# Mutations in a minibinder against a Lactobacillus helveticus GH32 protein

The starting design was a 66-residue minibinder that laid its first helix and third strand against the GH32 C-terminal domain-containing protein of Lactobacillus helveticus. All structures and binding outcomes described here were computed, and none was measured.

Target: KEKGTESAIPKFINEKGRKIMFAWMSRMNESQEQQCPTREYGYIHCLTLPRKLVLKNGQLYQKPLEEYRNAAKLERHFREREHEFQMSTDFEIYEMEPADNDFKVELCNKNIIIEYKDGQPWLKRKDWSSNNYEQKKIKISAINNLSIYCDCSAIEIFINDGQIVMSARYFCL

Starting binder: EEEISDEDFEELAELLEDIESLVLTDDDGNVLFAYDSDDSDIQVYESQSEDVTLEEVIRRLKEELS

Predicted structure:
């Protein structure tokens, strides 16, 4: 385990019975900070979307707030095996229900890729400072659905109705 | 779906205060609970394995963080 600093500490809010959590997306190395495109607008790090914590059969799930879903300018549903999206800076939601464990989703000129490799799902994000891909294994037996929330330079991926949530900064370069 | 009790929510918040990154595993190495993984700018919030309740996560966190 690792004790955090102020910049990475999650925040918990009880809003009239809704149990809400959010955190900073702040884990950039020096090169990523120096080359972060949002510097020209005066910031580098940002917050995750707020997430409602709920229980399903006693298990903790993280769901996006309904008011954020209602604010999206574009909501798309798809079931195709391979798909590539052209993304904008507007708030957009992409949802899919993969038919099997052999799919690939590419977003943002391939700066974000979700795919199966050797029976294992992976999230890949292109590092804007090095142009190399960083990747993270998704430790789950199967992906039954995805909800992908894209808002400016932050992407949040809710897997299996929020059983796992992945957040990343991204830039469509 | 059920709401988390105020008591469990407050306890979870207190246990995770000041923690930037955490991975809680069982004795076999299976992830029971995790958030803000070690990857650079890619953050993963894994909330549980299939067979673990929030009550058990809180119990384990008290044991490991106390």
């Amino acid at each position: 385990k690792e004790k955090g600093t102020e910049s990475a500490i999650p925040k918990f809010i009880n809003e009239k019975g809704r149990k809400i959590m959010f955190a900073w997306m702040s884990r950039m190395n020096e090169s990523q900070e120096q080359q972060c495109p949002t510097r020209e607008y005066g910031y580098i790090h940002c917050l995750t979307l707020p997430r409602k914590l709920v229980l399903k059969n006693g298990q903790l799930y993280q769901k996006p707030l309904e008011e954020y879903r209602n604010a999206a300018k574009l909501e798309r549903h798809f079931r195709e095996r391979e798909h590539e999206f052209q993304m904008s800076t507007d708030f957009e939601i992409y949802e899919m229900e993969p038919a099997d464990n052999d799919f690939k989703v590419e977003l943002c000129n391939k700066n974000i890729i979700i795919e199966y490799k050797d029976g294992q799902p992976w999230l890949k994000r292109k590092d804007w400072s090095s142009n190399n891909y960083e990747q993270k294994k998704i430790k789950i037996s199967a992906i039954n659905n995805l909800s992908i929330y894209c808002d400016c330079s932050a992407i949040e991926i809710f897997i299996n109705d929020g059983q796992i949530v992945m957040s990343a900064r991204y830039f469509c370069l | 779906e059920e709401e988390i009790s105020d008591e469990d929510f407050e306890e979870l918040a207190e246990l995770l205060e000041d923690i930037e990154s955490l991975v809680l595993t069982d004795d076999d190495g299976n992830v029971l609970f995790a958030y803000d993984s070690d990857d650079s700018d890619i953050q993963v919030y894994e909330s549980q394995s299939e067979d673990v309740t929030l009550e058990e996560v809180i119990r384990r966190l008290k044991e490991e963080l106390s």

The binder's Phe9, Ala13 and Leu16 gathered around target Phe12, while its Ile4 lay against target Leu53, Val54 and Leu55. Binder Gln43 and Tyr45 paired through backbone hydrogen bonds with the target strand carrying Val165 and Ser167. Acidic binder residues formed salt bridges with target Lys19, Arg27, Lys63, Arg125 and Lys136.

Each mutant was built on the best design so far, called the template.

## 1. E20P/Q43K/Y45P/Q48E

Binder Glu20 had formed a salt bridge with target Arg27, Gln43 and Tyr45 had paired with the target strand, and Gln48 had contacted target Gln59 and Leu60. The mutant was predicted to diminish binding and was discarded. The binder shifted, and of these positions only Lys43 still grazed the target, at Ile164. Proline lacks a backbone amide hydrogen, so Y45P plausibly disrupted strand pairing, although its effect was not isolated.

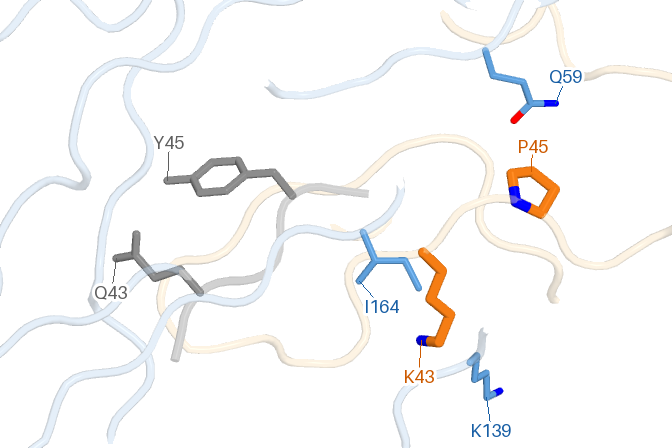
Y45P and Q43K near target Gln59, Lys139 and Ile164, with the old binder laid onto the new pose (old side chains gray, new ones orange, target residues blue). Each close-up shows one of several predicted models, with close polar atoms joined by dashes; the text follows the consensus of the predictions, so the two can differ.

## 2. E17K/Q43I

Binder Glu17 had made no stable contact, and Gln43 had only its backbone bond to target Ser167. Predicted to boost binding, this mutant became the template. Binder Ile43 kept that bond and added packing against target Ala8 and Met25, while Lys17 brushed target Ile9. The added nonpolar contact may have helped, as may the charge reversal.

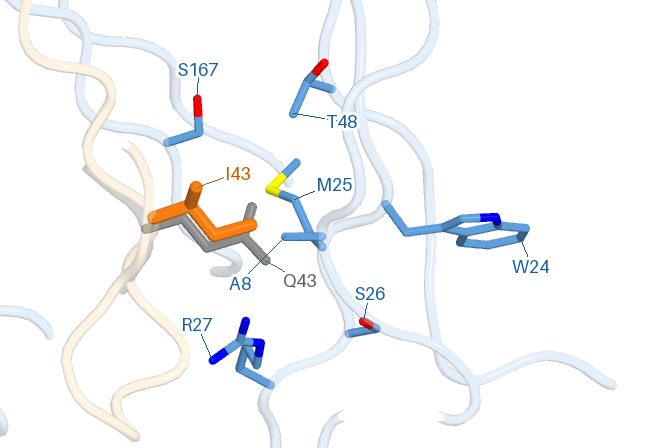
Q43I among target Ala8, Trp24, Met25 and Ser167.

## 3. I4E/D18K/I42D

Binder Ile4 had rested on target Leu53 through Leu55, Asp18 had grazed target Ile9, and Ile42 had contacted target Leu123, Arg125, Lys136 and Ala168. The mutations were predicted to diminish binding sharply, so the template stayed. No reliable pose emerged. Placing carboxylates at two packed isoleucine sites was a likely cause, since charged groups are costly to remove from water.

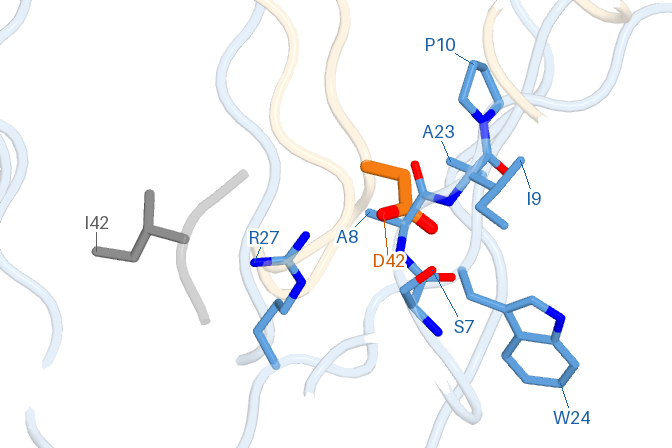
I42D laid onto the earlier pose, with target Ala8, Trp24 and Arg27.

## 4. A13V/I43V/E46N

Binder Ala13 had touched target Phe12, Ile43 had met target Ala8 and Met25, and Glu46 had made only glancing contacts. The changes were predicted to diminish binding and were dropped. Binder Val13 still met target Phe12 and Asn46 remained peripheral, but Val43 kept only the backbone bond. Valine may have been too short to pack as isoleucine had.

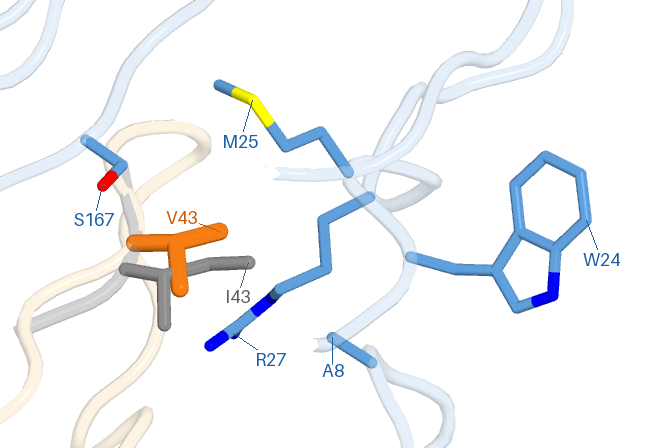
I43V beside target Ala8, Met25 and Ser167.

## 5. L16F/I42E

Binder Leu16 had lain against target Pro10 and Phe12, and Ile42 against the patch around target Leu123 and Arg125. Binding was predicted to diminish, leaving the template unchanged. Binder Phe16 kept the same partners, whereas Glu42 only skimmed target Arg125, and the next two binder residues lost packing on target Met25 and Met166. Despite its basic neighbors, position 42 appeared to need nonpolar bulk more than negative charge.

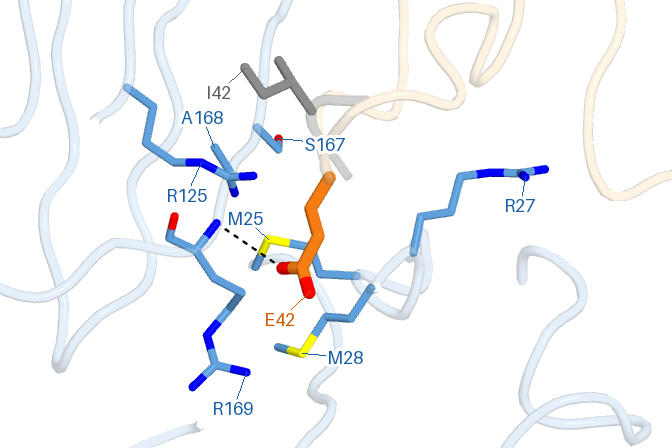
I42E near target Met25, Arg125 and Ala168.

## 6. I19V/S40D/E46F/T53D

Binder Ile19 and Glu46 had touched the target only lightly, Ser40 had hydrogen-bonded to target Glu134, and Thr53 had rested on target Gly58. Together the mutations were predicted to boost binding, and all were carried forward. Binder Phe46 settled against target Met21, Leu60 and Gln62, and Asp40 formed a salt bridge with target Lys136. Contacts at the other two positions were unchanged. Covering a largely nonpolar patch and pairing opposite charges could both have contributed.

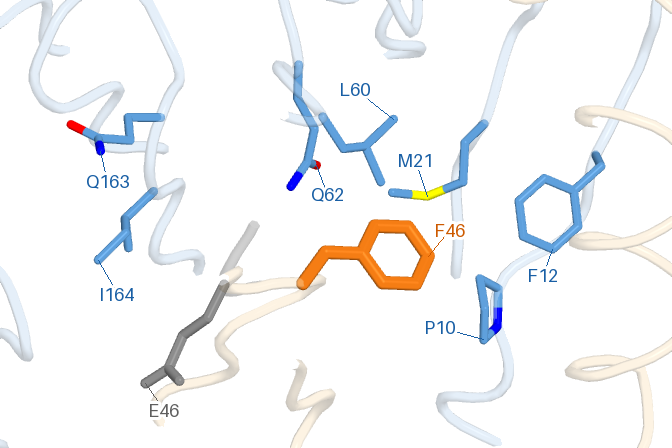
E46F with target Met21, Leu60 and Gln62.

## 7. F9Q/D18N/D40Q

Binder Phe9 had nestled among target Phe12, Ile13, Asn14, Lys19 and Leu53. Binder Asp18 had brushed target Ile9, and Asp40 had paired with target Lys136. This mutant was predicted to diminish binding greatly and was set aside. It could not be placed with confidence, possibly because polar glutamine could not replace the ring's packing, though the salt-bridging charge was also gone.

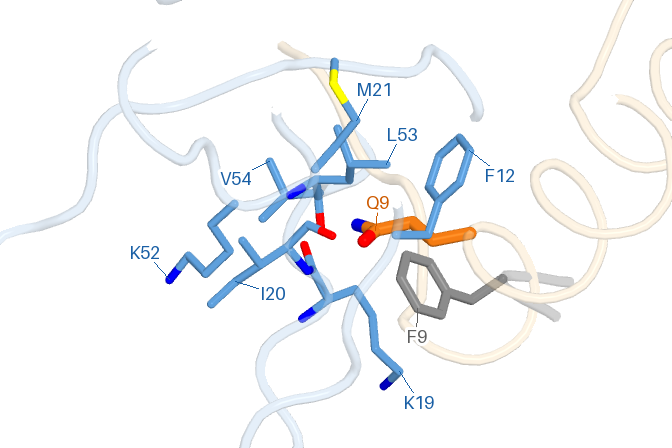
F9Q laid onto the earlier pose, near target Phe12, Lys19 and Leu53.

## 8. Y35M/E50T/D53Y

Binder Tyr35 had contacted target Pro10, Glu50 had grazed target Gln59 and Gln163, and Asp53 had sat on target Gly58. The template was retained because the set was predicted to diminish binding. Binder Met35 still met target Pro10, Thr50 bonded through its backbone to target Gln59, and Tyr53 reached target Asn57 as well as Gly58. Nearby hydrogen bonds were both lost and gained, so the contacts gave no clear explanation.

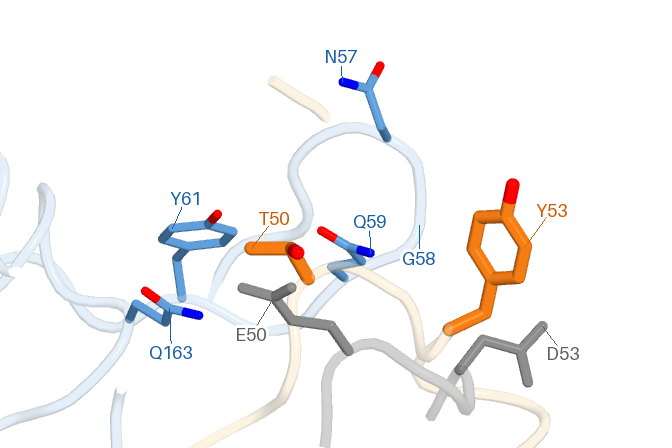
D53Y and E50T beside target Asn57, Gly58 and Gln59.

## 9. F9E/E50D

Binder Phe9 had occupied the site between target Phe12 and Leu53, while Glu50 had lain loosely near target Gln59. The pair was predicted to diminish binding severely and was rejected. No dependable pose was found. Because E50D was a conservative change at a marginal contact, replacing the packed ring with a charge was the likelier cause.

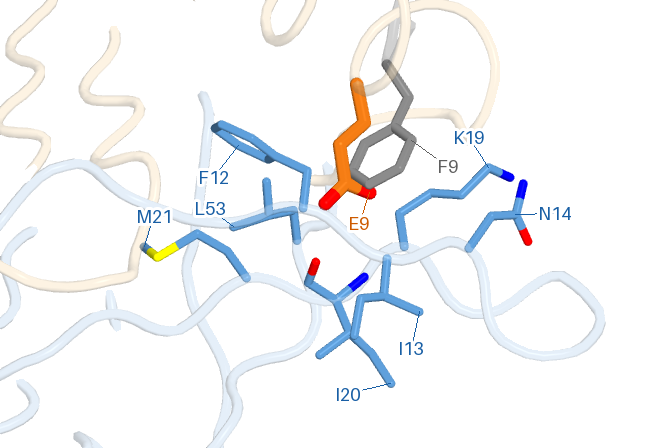
F9E laid onto the earlier pose, among target Phe12, Ile13, Lys19 and Leu53.

## 10. F9Q/A13V/V44L

Binder Phe9 and Ala13 had shared target Phe12, and Val44 had leaned on target Lys136 and Met166. Binding was predicted to diminish steeply, and the template stood. The binder's placement became uncertain. A13V had been compatible with a defined pose in mutant 4, which pointed toward F9Q without excluding V44L.

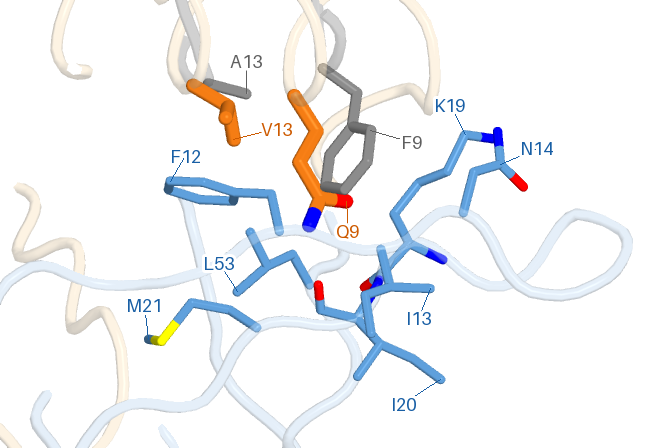
F9Q and A13V laid onto the earlier pose, near target Phe12, Lys19 and Leu53.

## 11. I43T/F46S

Binder Ile43 had touched target Met25 and bonded to Ser167, and binder Phe46 had covered target Met21, Leu60 and Gln62. The mutant, predicted to diminish binding, was not kept. Binder Thr43 made only faint contacts, while Ser46 hydrogen-bonded to target Leu60 and Gln163 but no longer packed against Met21 or Gln62. The new polar bonds apparently did not repay the lost packing.

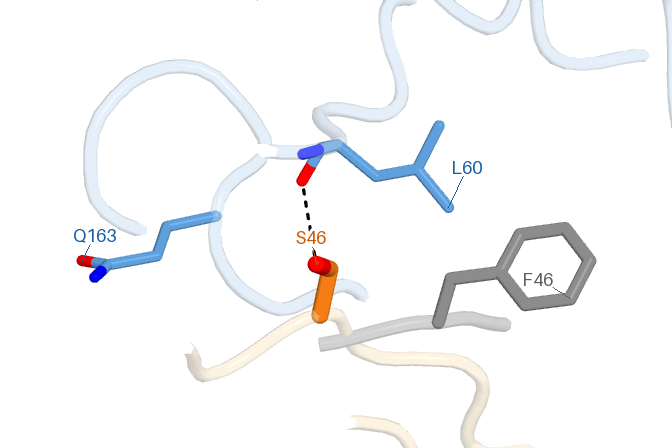
F46S near target Leu60 and Gln163, with the old binder laid onto the new pose.

## 12. E1Y/F9Y/V19T/I43R

Binder Glu1 had paired with target Lys63, Phe9 had filled the site beside target Phe12, Val19 had skimmed target Ile9 and Pro10, and Ile43 had met target Met25. These mutations were predicted to diminish binding strongly and were discarded. In an altered pose, binder Tyr9 and Thr19 had no stable contacts, Tyr1 made a backbone bond to target Gly58, and Arg43 grazed target Leu55. Position 9 may not have tolerated even an added hydroxyl, but the other changes confounded that reading.

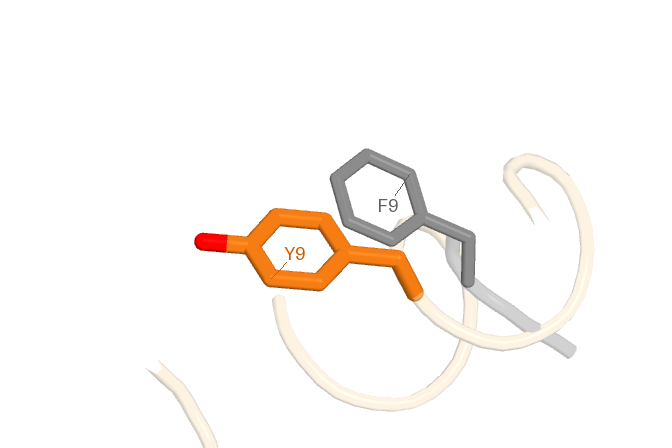
F9Y with the old binder laid onto the new pose and no target residue close enough to draw.

## 13. S37A/D41G/S47G

Binder Ser37 and Ser47 had made only light contacts. Binder Asp41 had engaged target Arg27, Gln32 and Arg125 but lay near the like-charged target Glu134. The combination was predicted to boost binding and became the template.

The new residues scarcely touched the target, but their neighbors rearranged. Binder Val44 took over the backbone bond to target Ser167, Ile43 moved to target Leu123 and Lys136, and Ile42 lay against target Met28, Arg125, Trp128 and Arg169. Glycine's flexibility may have allowed this shift, and relief of charge repulsion may also have helped.

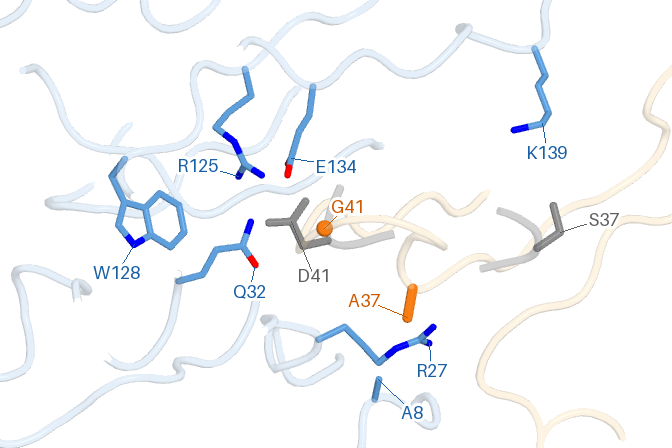
D41G and S37A near target Ala8, Arg27, Arg125 and Glu134.

## 14. Y45F/F46L

Binder Tyr45 had contacted target Lys136, Lys139, Ile164 and Met166, while Phe46 had covered the target Met21 patch and bonded to target Val165. The mutations were predicted to diminish binding and were not adopted. Binder Phe45 took over that patch and bond, leaving Leu46 on target Ile164. The strand seemed to slip by one residue, suggesting that the patch preferred an aromatic ring.

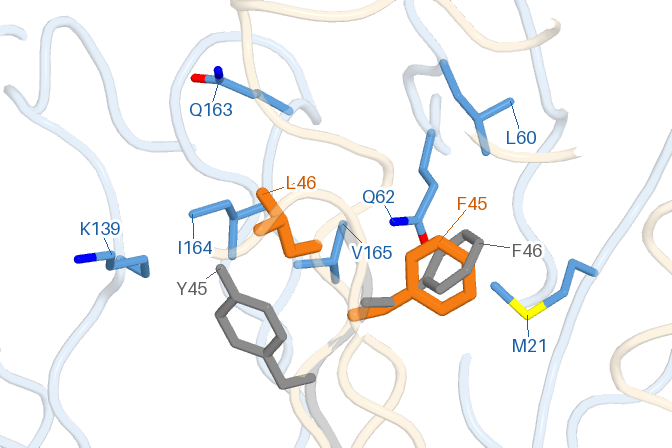
Y45F and F46L with target Met21, Leu60, Lys139 and Ile164.

## 15. K17E/Y45F/F46L

Binder Lys17 had only brushed target Ile9, while Tyr45 and Phe46 had packed around target Met166 and Met21, respectively. This mutant was predicted to diminish binding sharply, and the template remained. Binder Phe45 again took the target Met21 patch, and Glu17 still grazed target Ile9. Comparison with mutant 14 implicated K17E in the larger loss. Its direct contacts did not explain this, though extra negative charge on an already acidic binder may have mattered.

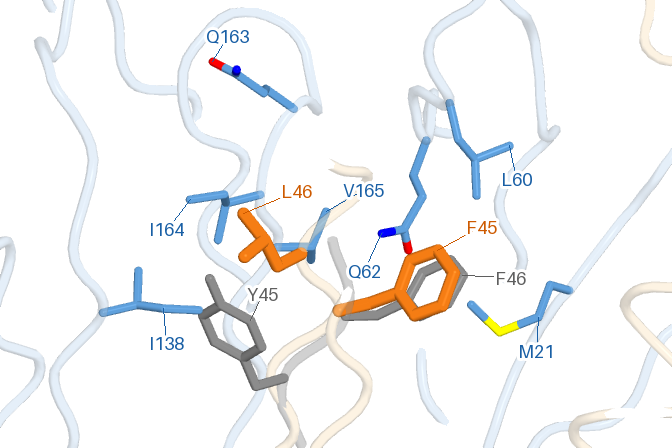
Y45F and F46L with target Met21, Leu60, Ile138 and Ile164.

## 16. E1Y/D40N

Binder Glu1 had touched target Lys56 and formed a salt bridge with target Lys63, and Asp40 by then only grazed target Glu134. Predicted to diminish binding, the pair was dropped. Binder Tyr1 spread over target Val54, Lys56, Tyr61 and Lys63, and Asn40 met target Glu134 and Lys136. The broader packing may not have offset losing acidic groups beside target lysines.

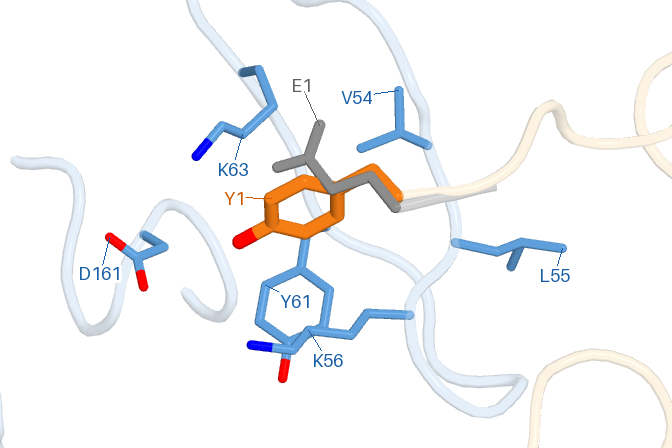
E1Y beside target Val54, Lys56, Tyr61 and Lys63.

## The final design and the target's preferences

Mutant 13 was the best overall and was predicted to boost binding greatly over the start. It carried E17K/I19V/S37A/S40D/D41G/Q43I/E46F/S47G/T53D.

Final binder: EEEISDEDFEELAELLKDVESLVLTDDDGNVLFAYDADDDGIIVYFGQSEDVDLEEVIRRLKEELS

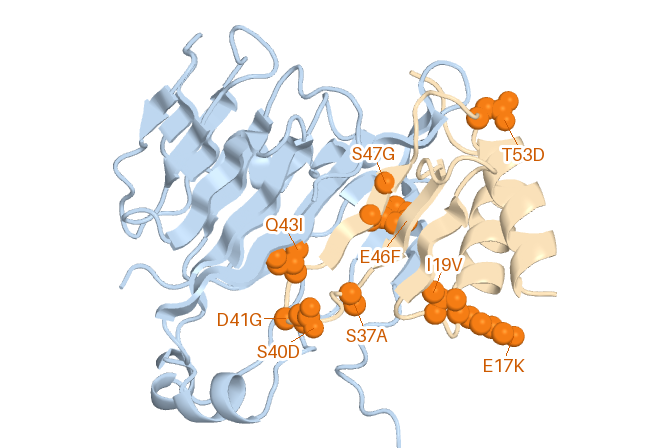
The final complex, with the target pale blue, the binder pale orange and side chains that differ from the start as orange spheres.

The predictions favored two aromatic anchors on the binder: Phe9 between target Phe12 and Leu53, and Phe46 on target Met21, Leu60 and Gln62. They also favored isoleucine at binder positions 4, 42 and 43, and a third strand able to pair with target Val165 and Ser167. Around this core, they preferred lysine at binder position 17, small residues at 37, 41 and 47, and acidic groups facing target Lys63 and Lys136.

Changes to avoid included replacing binder Phe9, placing acids at 4 or 42, putting proline in the pairing strand, and shrinking the side chain at 43 or 46. Because mutations were tested in groups, most of these single-position preferences remained inferences.